User: How can a nanobody grip a surface where exposed hydrophobic side chains lie among both acidic and basic ones? The site is on an N-acetyltransferase from Bacillota, possibly represented here by just one domain.

Target sequence: MTYQLEENRILATDEHGTELGELNFTQNGDEWIITHVGVSVAARRKGLGGALVQKAVQYARDKHKKITPLCSFAVSEFANNPSYKSVLAE

Starting nanobody: EVQLVESGGGVVQPGGSLRLSCAASGFTFPPNFMYWYRQAAGIERELIASISRGGRALYVDSVKGRFTISRDNSENTMYLQMNSLRAEDTGLYYCAALPKDLRPGGTINLYWGQGTLVTVSS

Structure prediction before any mutation:
């Protein structure tokens, strides 16, 4: 599983380059706004959606960004993972 | 106990307006985020607007320019002003809150109201 941070997207691919899922965000200064998390059916059963949000949190910490979850999945992930508070926008 | 209570739903013609309210109680601090979701029949509940404790509002594209979210932290109340309503805006509207102090240990930290029905029909 390989994750790639693009300007407005985190892409997850397998070892063959097949796209398994993505997280879309917009940037507003120091804020990333998560607008969509999409995963293949097989990757949903392996928790890729949660892993994408976790990766977004890791990237935001490293780049000193804050995250506003604006899609239902991202809101739920932040609600269920209190450690993500460190990057939760105010 | 935390409680969110929506009000202001009703029947309105296309092009009309409604103002929804969400009264929040039981929070020690104003929630970090409050949200409006809506659910049309046969469709997943979708997030349509968010507002931070500081008042920063964000919207999904389908409601941007027509809906305005606001909040009054001193009254622990959130509002949704809905203008230029369309038939596709029909649904149950829920408020939700993400508290300032998230609790560990597997506790769900997203609180929900019961919903208020908005019907847009001619």
């Amino acid at each position: 599983m390989t994750y790639q941070l693009e300007e407005n997207r985190i892409l997850a691919t397998d070892e063959h380059g097949t796209e398994l899922g993505e997280l879309n965000f917009t940037q507003n200064g120091d804020e990333w706004i998560i607008t969509h998390v999409g995963v293949s059916v097989a990757a949903r059963r392996k928790g890729l959606g949660g892993a994408l949000v976790q990766k977004a949190v890791q990237y935001a910490r490293d780049k000193h960004k804050k995250i506003t979850p604006l899609c239902s999945f991202a809101v739920s992930e932040f609600a269920n993972n209190p450690s993500y508070k460190s990057v939760l926008a105010e | 106990e935390v409680q969110l209570v929506e009000s202001g739903g009703g029947v309105v013609q296309p092009g009309g307006s409604l103002r929804l309210s969400c009264a929040a109680s039981g929070f020690t601090f104003p929630p970090n985020f409050m949200y409006w979701y809506r659910q049309a029949a046969g469709i997943e509940r979708e997030l349509i607007a968010s507002i931070s404790r500081g008042g920063r509002a964000l919207y999904v594209d389908s409601v941007k320019g027509r809906f305005t979210i606001s909040r009054d932290n001193s009254e622990n109340t959130m509002y949704l002003q809905m203008n230029s309503l369309r038939a596709e805006d029909t649904g149950l509207y829920y408020c939700a809150a993400l508290p300032k102090d998230l609790r560990p240990g597997g506790t769900i930290n997203l609180y929900w109201g019961q919903g208020t029905l908005v019907t847009v029909s001619s």

Model: It has to cover the nonpolar patches closely while leaving charged groups either paired or in water. All structures and binding outcomes here are computed, with nothing measured. Residues are numbered sequentially along each chain, without an antibody numbering scheme, and each mutant is compared with the best design so far, the parent sequence.

User: What does N109S do?

Model: In CDR3, N109 rests against target A79 and hydrogen-bonds to its backbone. The replacement is predicted to diminish binding and is not kept. The mutant has no reliable pose, though the shorter serine plausibly cannot reach that backbone.

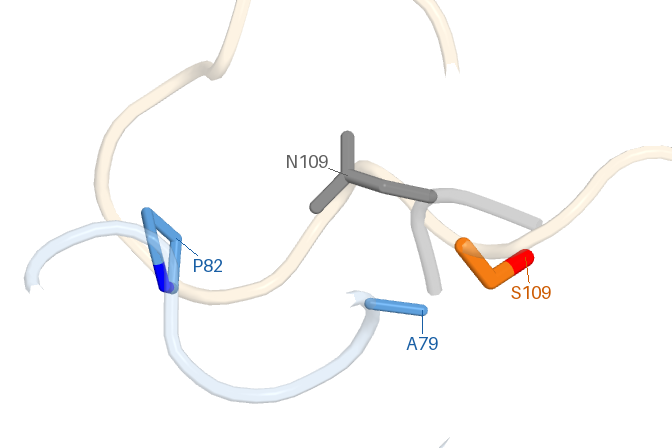
N109S is overlaid on the parent pose near target A79 and P82, with the old side chain gray, the new one orange and target residues blue. These views use one predicted model apiece and draw its polar contacts as dashes; the text counts only contacts that most of the models share.

User: What about the charge reversal K100E?

Model: K100, also in CDR3, makes a backbone hydrogen bond with target K85. Predicted affinity increases, and this mutant becomes the parent sequence. E100 keeps that bond and adds a salt bridge to K85, so turning like charges into opposite ones probably helps. Binder L47 also gains contact with target C71, while binder F33, R53 and L98 lose their respective contacts with target T68, E90 and L88.

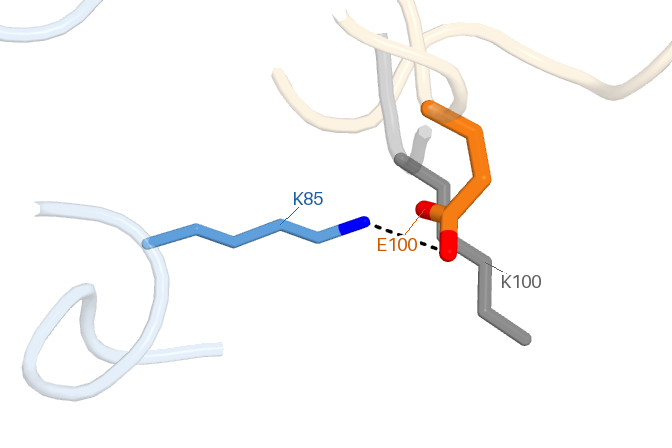
K100E is shown with target K85.

User: And Y35V, in CDR1?

Model: Y35 lies against target V75. The mutant scores far below the parent sequence, so tyrosine stays. No dependable pose emerges, but a small, branched valine probably leaves empty much of the space the ring fills.

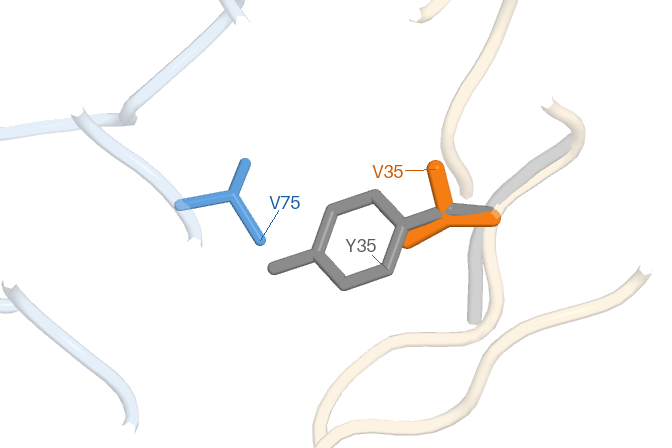
Y35V is overlaid on the parent pose beside target V75.

User: How does S52N fare?

Model: S52 in CDR2 only grazes target E90. Predicted affinity decreases sharply, and the replacement is dropped. The nanobody cannot be placed with confidence, so crowding by the larger amide is only a possibility.

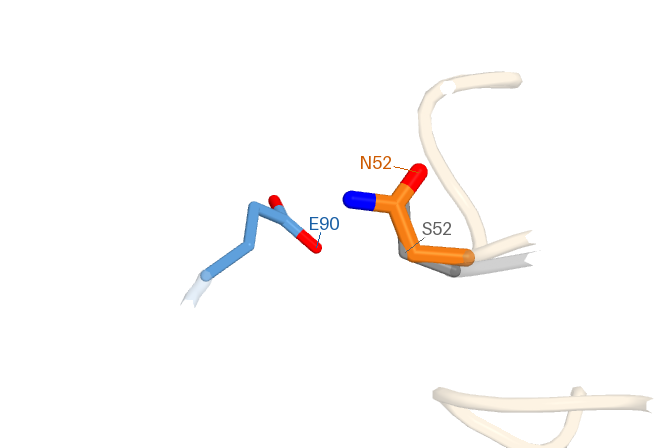
S52N is shown with target E90.

User: What happens with Y59F?

Model: Y59 in CDR2 just brushes target L70. Predicted binding is essentially unchanged, and the parent sequence stands. Phenylalanine makes the same marginal contact, suggesting that the hydroxyl contributes little.

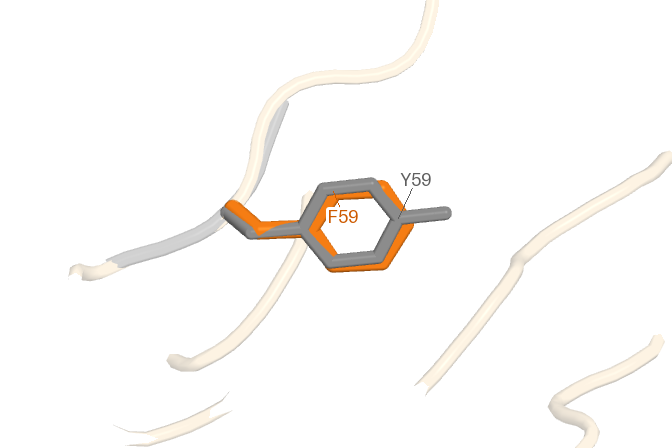
Y59F is shown with no target residue near enough to draw.

User: And G105W?

Model: G105 in CDR3 has only glancing contact with target P82. Tryptophan is predicted to weaken binding greatly and is not adopted. There is no trustworthy pose to inspect. Glycine allows backbone angles that other residues resist, so the loop may need that freedom, or it may lack room for an indole ring.

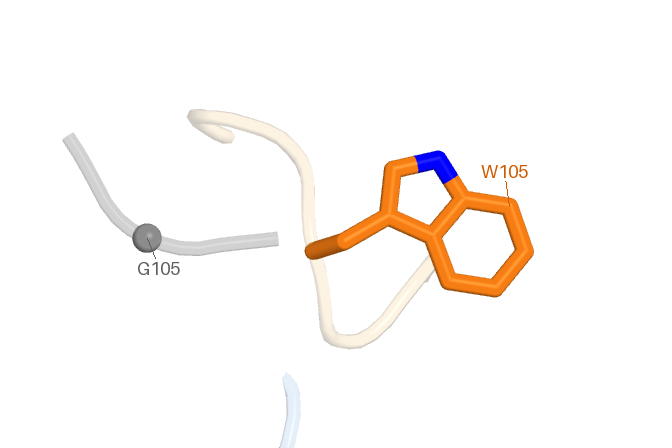
G105W is overlaid on the parent pose, with no target residue close enough to draw.

User: What does the pair F33L/R56E do?

Model: F33 in CDR1 contacts target L88, and R56 in CDR2 forms a salt bridge with target E31. The mutant scores far below the parent sequence and is set aside. Its placement is uncertain. Leucine may cover less surface and glutamate may repel E31, but their effects cannot be separated.

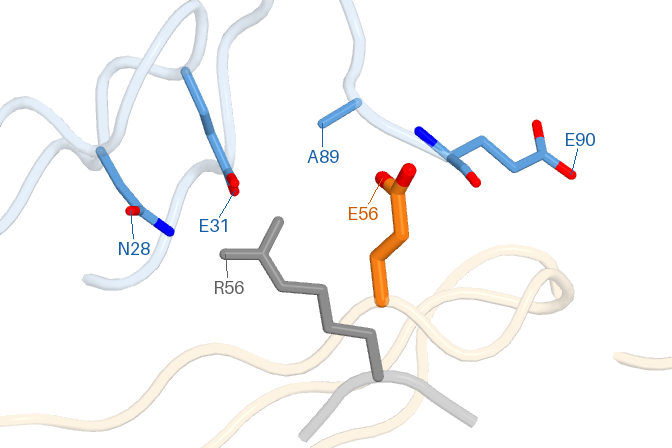
R56E is shown with target N28, E31, A89 and E90.

User: Back in CDR2, what about S52R?

Model: The serine sits at the edge of contact with target E90. Arginine is predicted to diminish binding severely, so S52 remains. Despite the opposite charge nearby, no convincing pose appears. Since asparagine also fares badly, limited room is a reasonable inference.

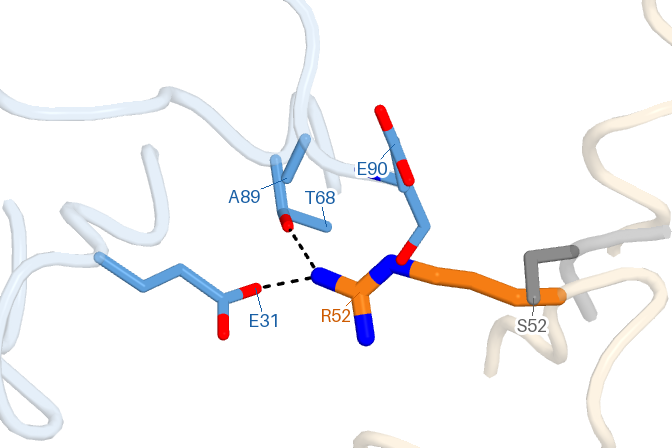
S52R is shown with target E31, T68, A89 and E90.

User: And F33N/L110F?

Model: Binder F33 leans on target L88, while L110 in CDR3 meets target V75. Predicted affinity decreases steeply, and neither replacement is kept. With no reliable pose, the cause could be lost hydrophobic contact at 33, excess bulk at 110, or both.

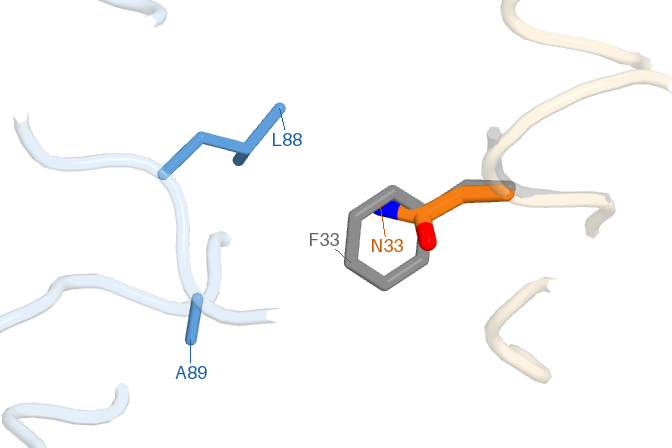
F33N is overlaid on the parent pose near target L88 and A89.

User: What does P99T do?

Model: P99 in CDR3 has no consistent contact with the target. The replacement is predicted to boost binding and joins K100E in the parent sequence. T99 has no consistent contact either, but the pose shifts. Binder N32 now meets target L88, and F33 reaches target T68 and P69. Binder L58 leaves T68, and E100 loses its hydrogen bond and salt bridge to target K85. Removing proline's backbone constraint may let the nanobody settle differently, though the contacts alone do not explain the gain.

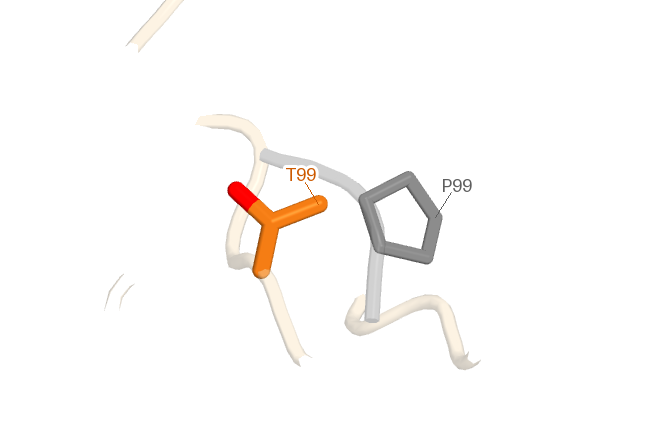
P99T is shown with no target residue within drawing distance.

User: How about F33H/I108Y?

Model: Binder F33 now touches target T68, P69, L88 and A89. I108 in CDR3 nestles among target F78, A79, P82, Y84, K85 and L88. The pair is predicted to weaken binding greatly and is discarded. H33 keeps L88 and hydrogen-bonds to the A89 backbone but gives up T68 and P69, while Y108 loses P82 and Y84. Binder Y35 also loses a hydrogen bond to the P69 backbone, although E100 regains its salt bridge. Either more polar replacement could be spoiling the hydrophobic fit.

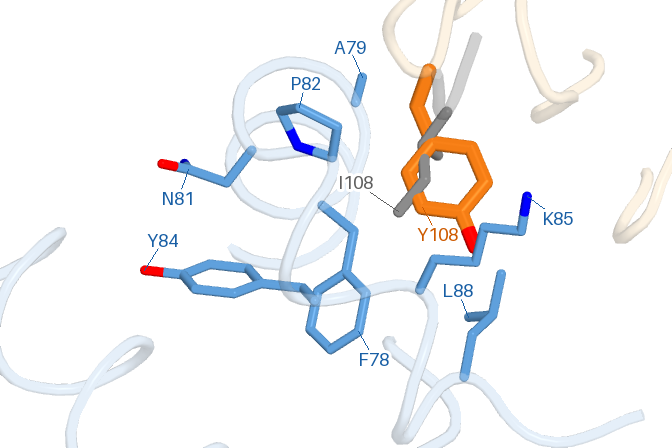
I108Y is shown among target F78, A79, N81, P82, Y84, K85 and L88.

User: What happens with L58Y?

Model: L58 in CDR2 sits against target I33 and L70. The mutant scores far below the parent sequence, so leucine stays. Tyrosine keeps both contacts and adds a hydrogen bond to target E31. Binder Y35 gains L70, but framework L47 loses target C71. The larger ring may disturb neighbouring packing by more than a hydrogen bond repays.

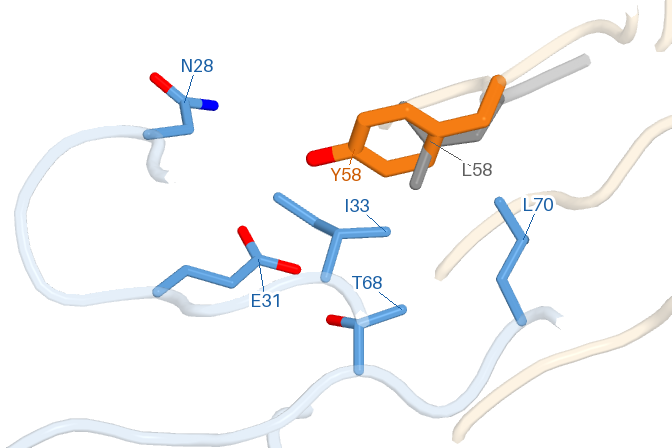
L58Y is shown with target N28, E31, I33, T68 and L70.

User: And R103S?

Model: R103 in CDR3 makes a backbone hydrogen bond with target K85. Predicted affinity holds about level, and the parent sequence keeps arginine. Serine only skims K85, and binder I108 loses target P82. The long, charged side chain seems to add little here.

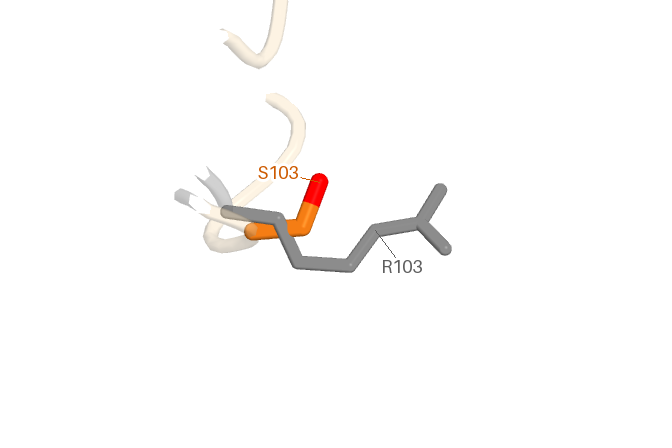
R103S is shown with no target residue close enough to include.

User: What about E100K/R103S together?

Model: Binder E100 now simply rests against target K85, and R103 has its backbone hydrogen bond to the same residue. The pair is predicted to strengthen binding, and both replacements enter the parent sequence. K100 contacts target L88, hydrogen-bonds to its backbone and forms a salt bridge with target E90, while S103 keeps the bond to K85. Binder L98, L102 and L110 gain contacts with target L88, K85 and A79, respectively. Binder N32 loses L88, F33 loses P69, and R53 loses a salt bridge to E90.

Because R103S alone is neutral, the returning lysine probably drives the gain, at least alongside serine. Glutamate's earlier advantage comes with a K85 salt bridge that disappears after P99T, so the preferred charge seems to depend on how the loop sits.

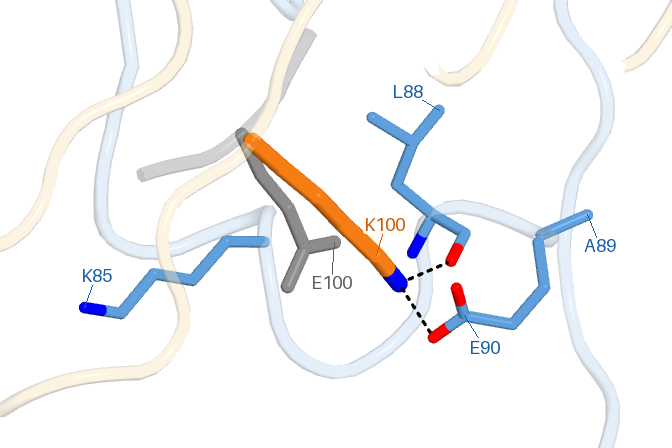
E100K is shown with target K85, L88, A89 and E90.

User: What does N32K do?

Model: N32 in CDR1 lightly brushes target A89 and E90. Predicted affinity decreases sharply, and asparagine is retained. Lysine contacts target L88 and E90 and hydrogen-bonds to the A89 backbone, while binder L102 loses target K85. These contacts do not readily explain so large a drop.

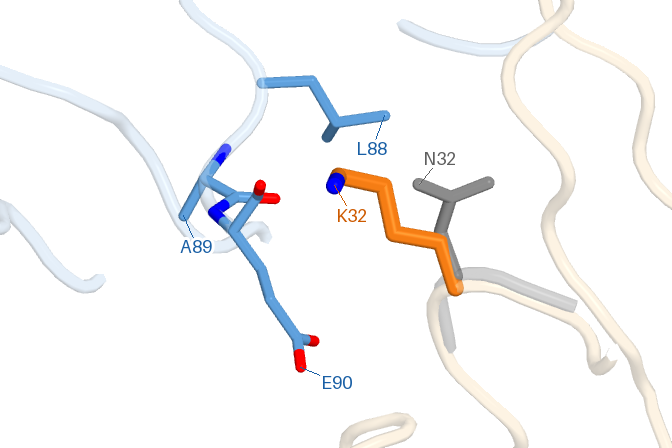
N32K is shown with target L88, A89 and E90.

User: And G106E?

Model: G106 in CDR3 makes a backbone hydrogen bond with target K85. The mutant scores below the parent sequence and is not carried forward. E106 finds no lasting partner, and binder L102 and S103 lose their hold on K85 too, although R56 gains target N28. Glycine probably permits a loop shape around K85 that a negative charge cannot make up for.

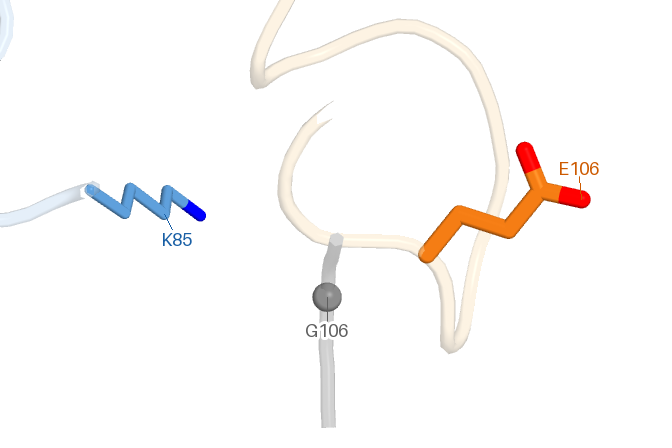
G106E is shown with target K85.

User: How does F33Y/R56L fare?

Model: Binder F33 contacts target T68, L88 and A89, and R56 pairs with target E31. The combination is predicted to diminish binding greatly, leaving the parent sequence in place. Y33 reaches target P69 and E90 and hydrogen-bonds to the backbone of A89 and E90, while L56 scarcely meets E31. Binder N32, S52 and G54 also engage E90, but K100 loses its salt bridge there, and L102 and T107 lose target K85 and P82. Rearrangement around E90 may come at CDR3's expense, though neither replacement is tested alone.

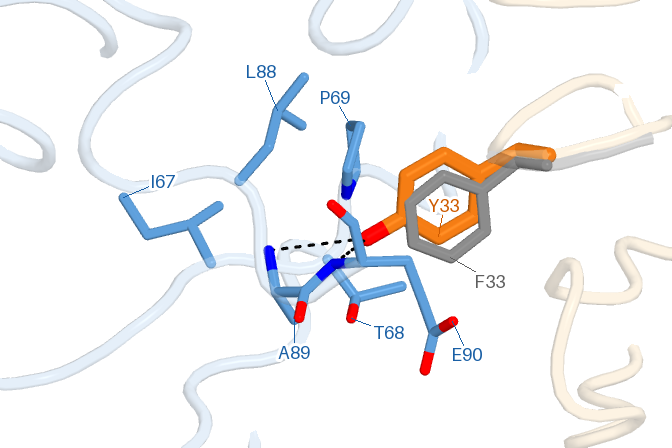
F33Y is shown with target I67, T68, P69, L88, A89 and E90.

User: What about R56H?

Model: R56 has its salt bridge to target E31. The mutant scores about even with the parent sequence, which is retained. Histidine makes no persistent target contact, so the bridge appears dispensable, perhaps because water competes for both charges. This hints that the paired replacements involving 56 suffer from something beyond losing that bridge.

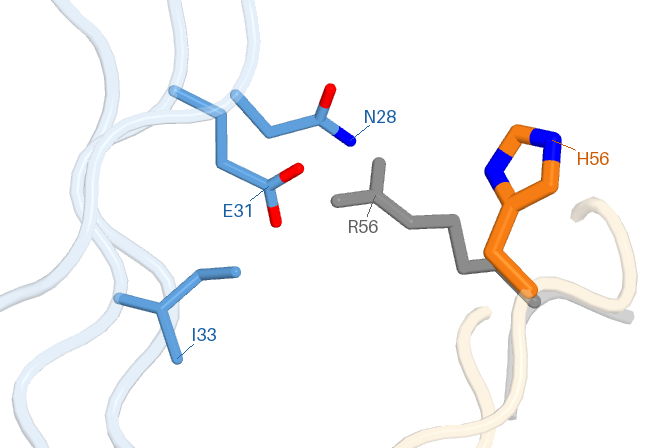
R56H is shown with target N28, E31 and I33.

User: And L58F?

Model: Binder L58 lies against target I33 and L70. Phenylalanine is predicted to weaken binding greatly and is not kept. It preserves both contacts, but binder L47 loses its contact with target C71 and its backbone hydrogen bond to S72, and binder L102 loses target K85. Both aromatic replacements at 58 disturb L47, suggesting that a ring fits poorly here, with or without a hydroxyl.

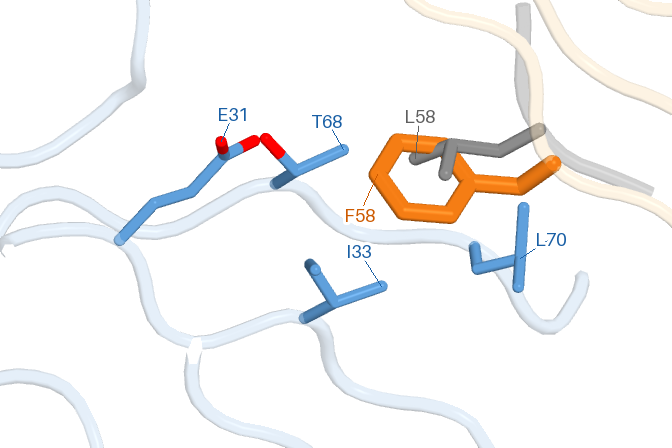
L58F is shown with target E31, I33, T68 and L70.

User: Which design comes out best overall?

Model: The best-scoring sequence is: EVQLVESGGGVVQPGGSLRLSCAASGFTFPPNFMYWYRQAAGIERELIASISRGGRALYVDSVKGRFTISRDNSENTMYLQMNSLRAEDTGLYYCAALTKDLSPGGTINLYWGQGTLVTVSS

It scores far above the starting nanobody, with a confidently predicted interface. It differs only by P99T/R103S, since position 100 returns to lysine.

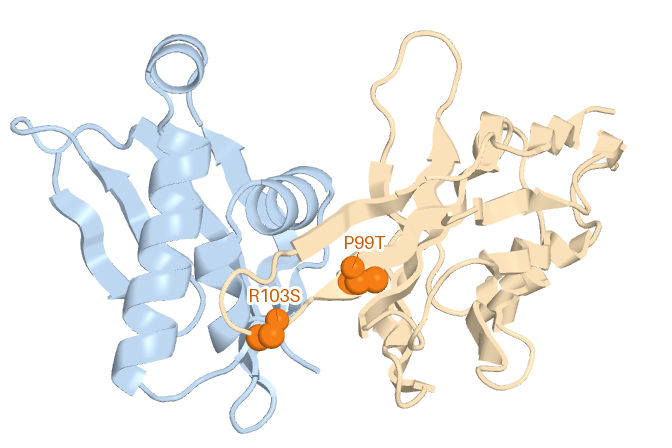
The whole final complex is shown with the target pale blue, the binder pale orange and the side chains that differ from the start as orange spheres.

User: So what does this target want from a binder?

Model: The predictions favor closely fitted hydrophobic side chains. Binder I108 fills the patch around target F78, P82, Y84 and L88, and L110 covers V75 and A79. Aromatic F33 meets target T68, L88 and A89, while Y35 reaches V75 and the P69 backbone. Leucine at binder 58 suits target I33 and L70, and framework Y37, R45 and L47 hold the target stretch from L70 to S72. Evidence for the side chains at 33, 108 and 110 is less direct, because they change only in pairs.

In CDR3, the predictions favor threonine over proline at 99 and, in that setting with S103, a lysine at 100 that reaches target E90. Target K85 is held through backbone hydrogen bonds with binder D101, S103 and G106. Binder positions 56, 59 and 103 tolerate the single replacements tried.

The predictions argue against rings at 58, larger residues at 52, lysine at 32, shrinking Y35 or N109, and putting large side chains in place of G105 or G106. They also argue against adding polar contacts at the cost of the surrounding packing.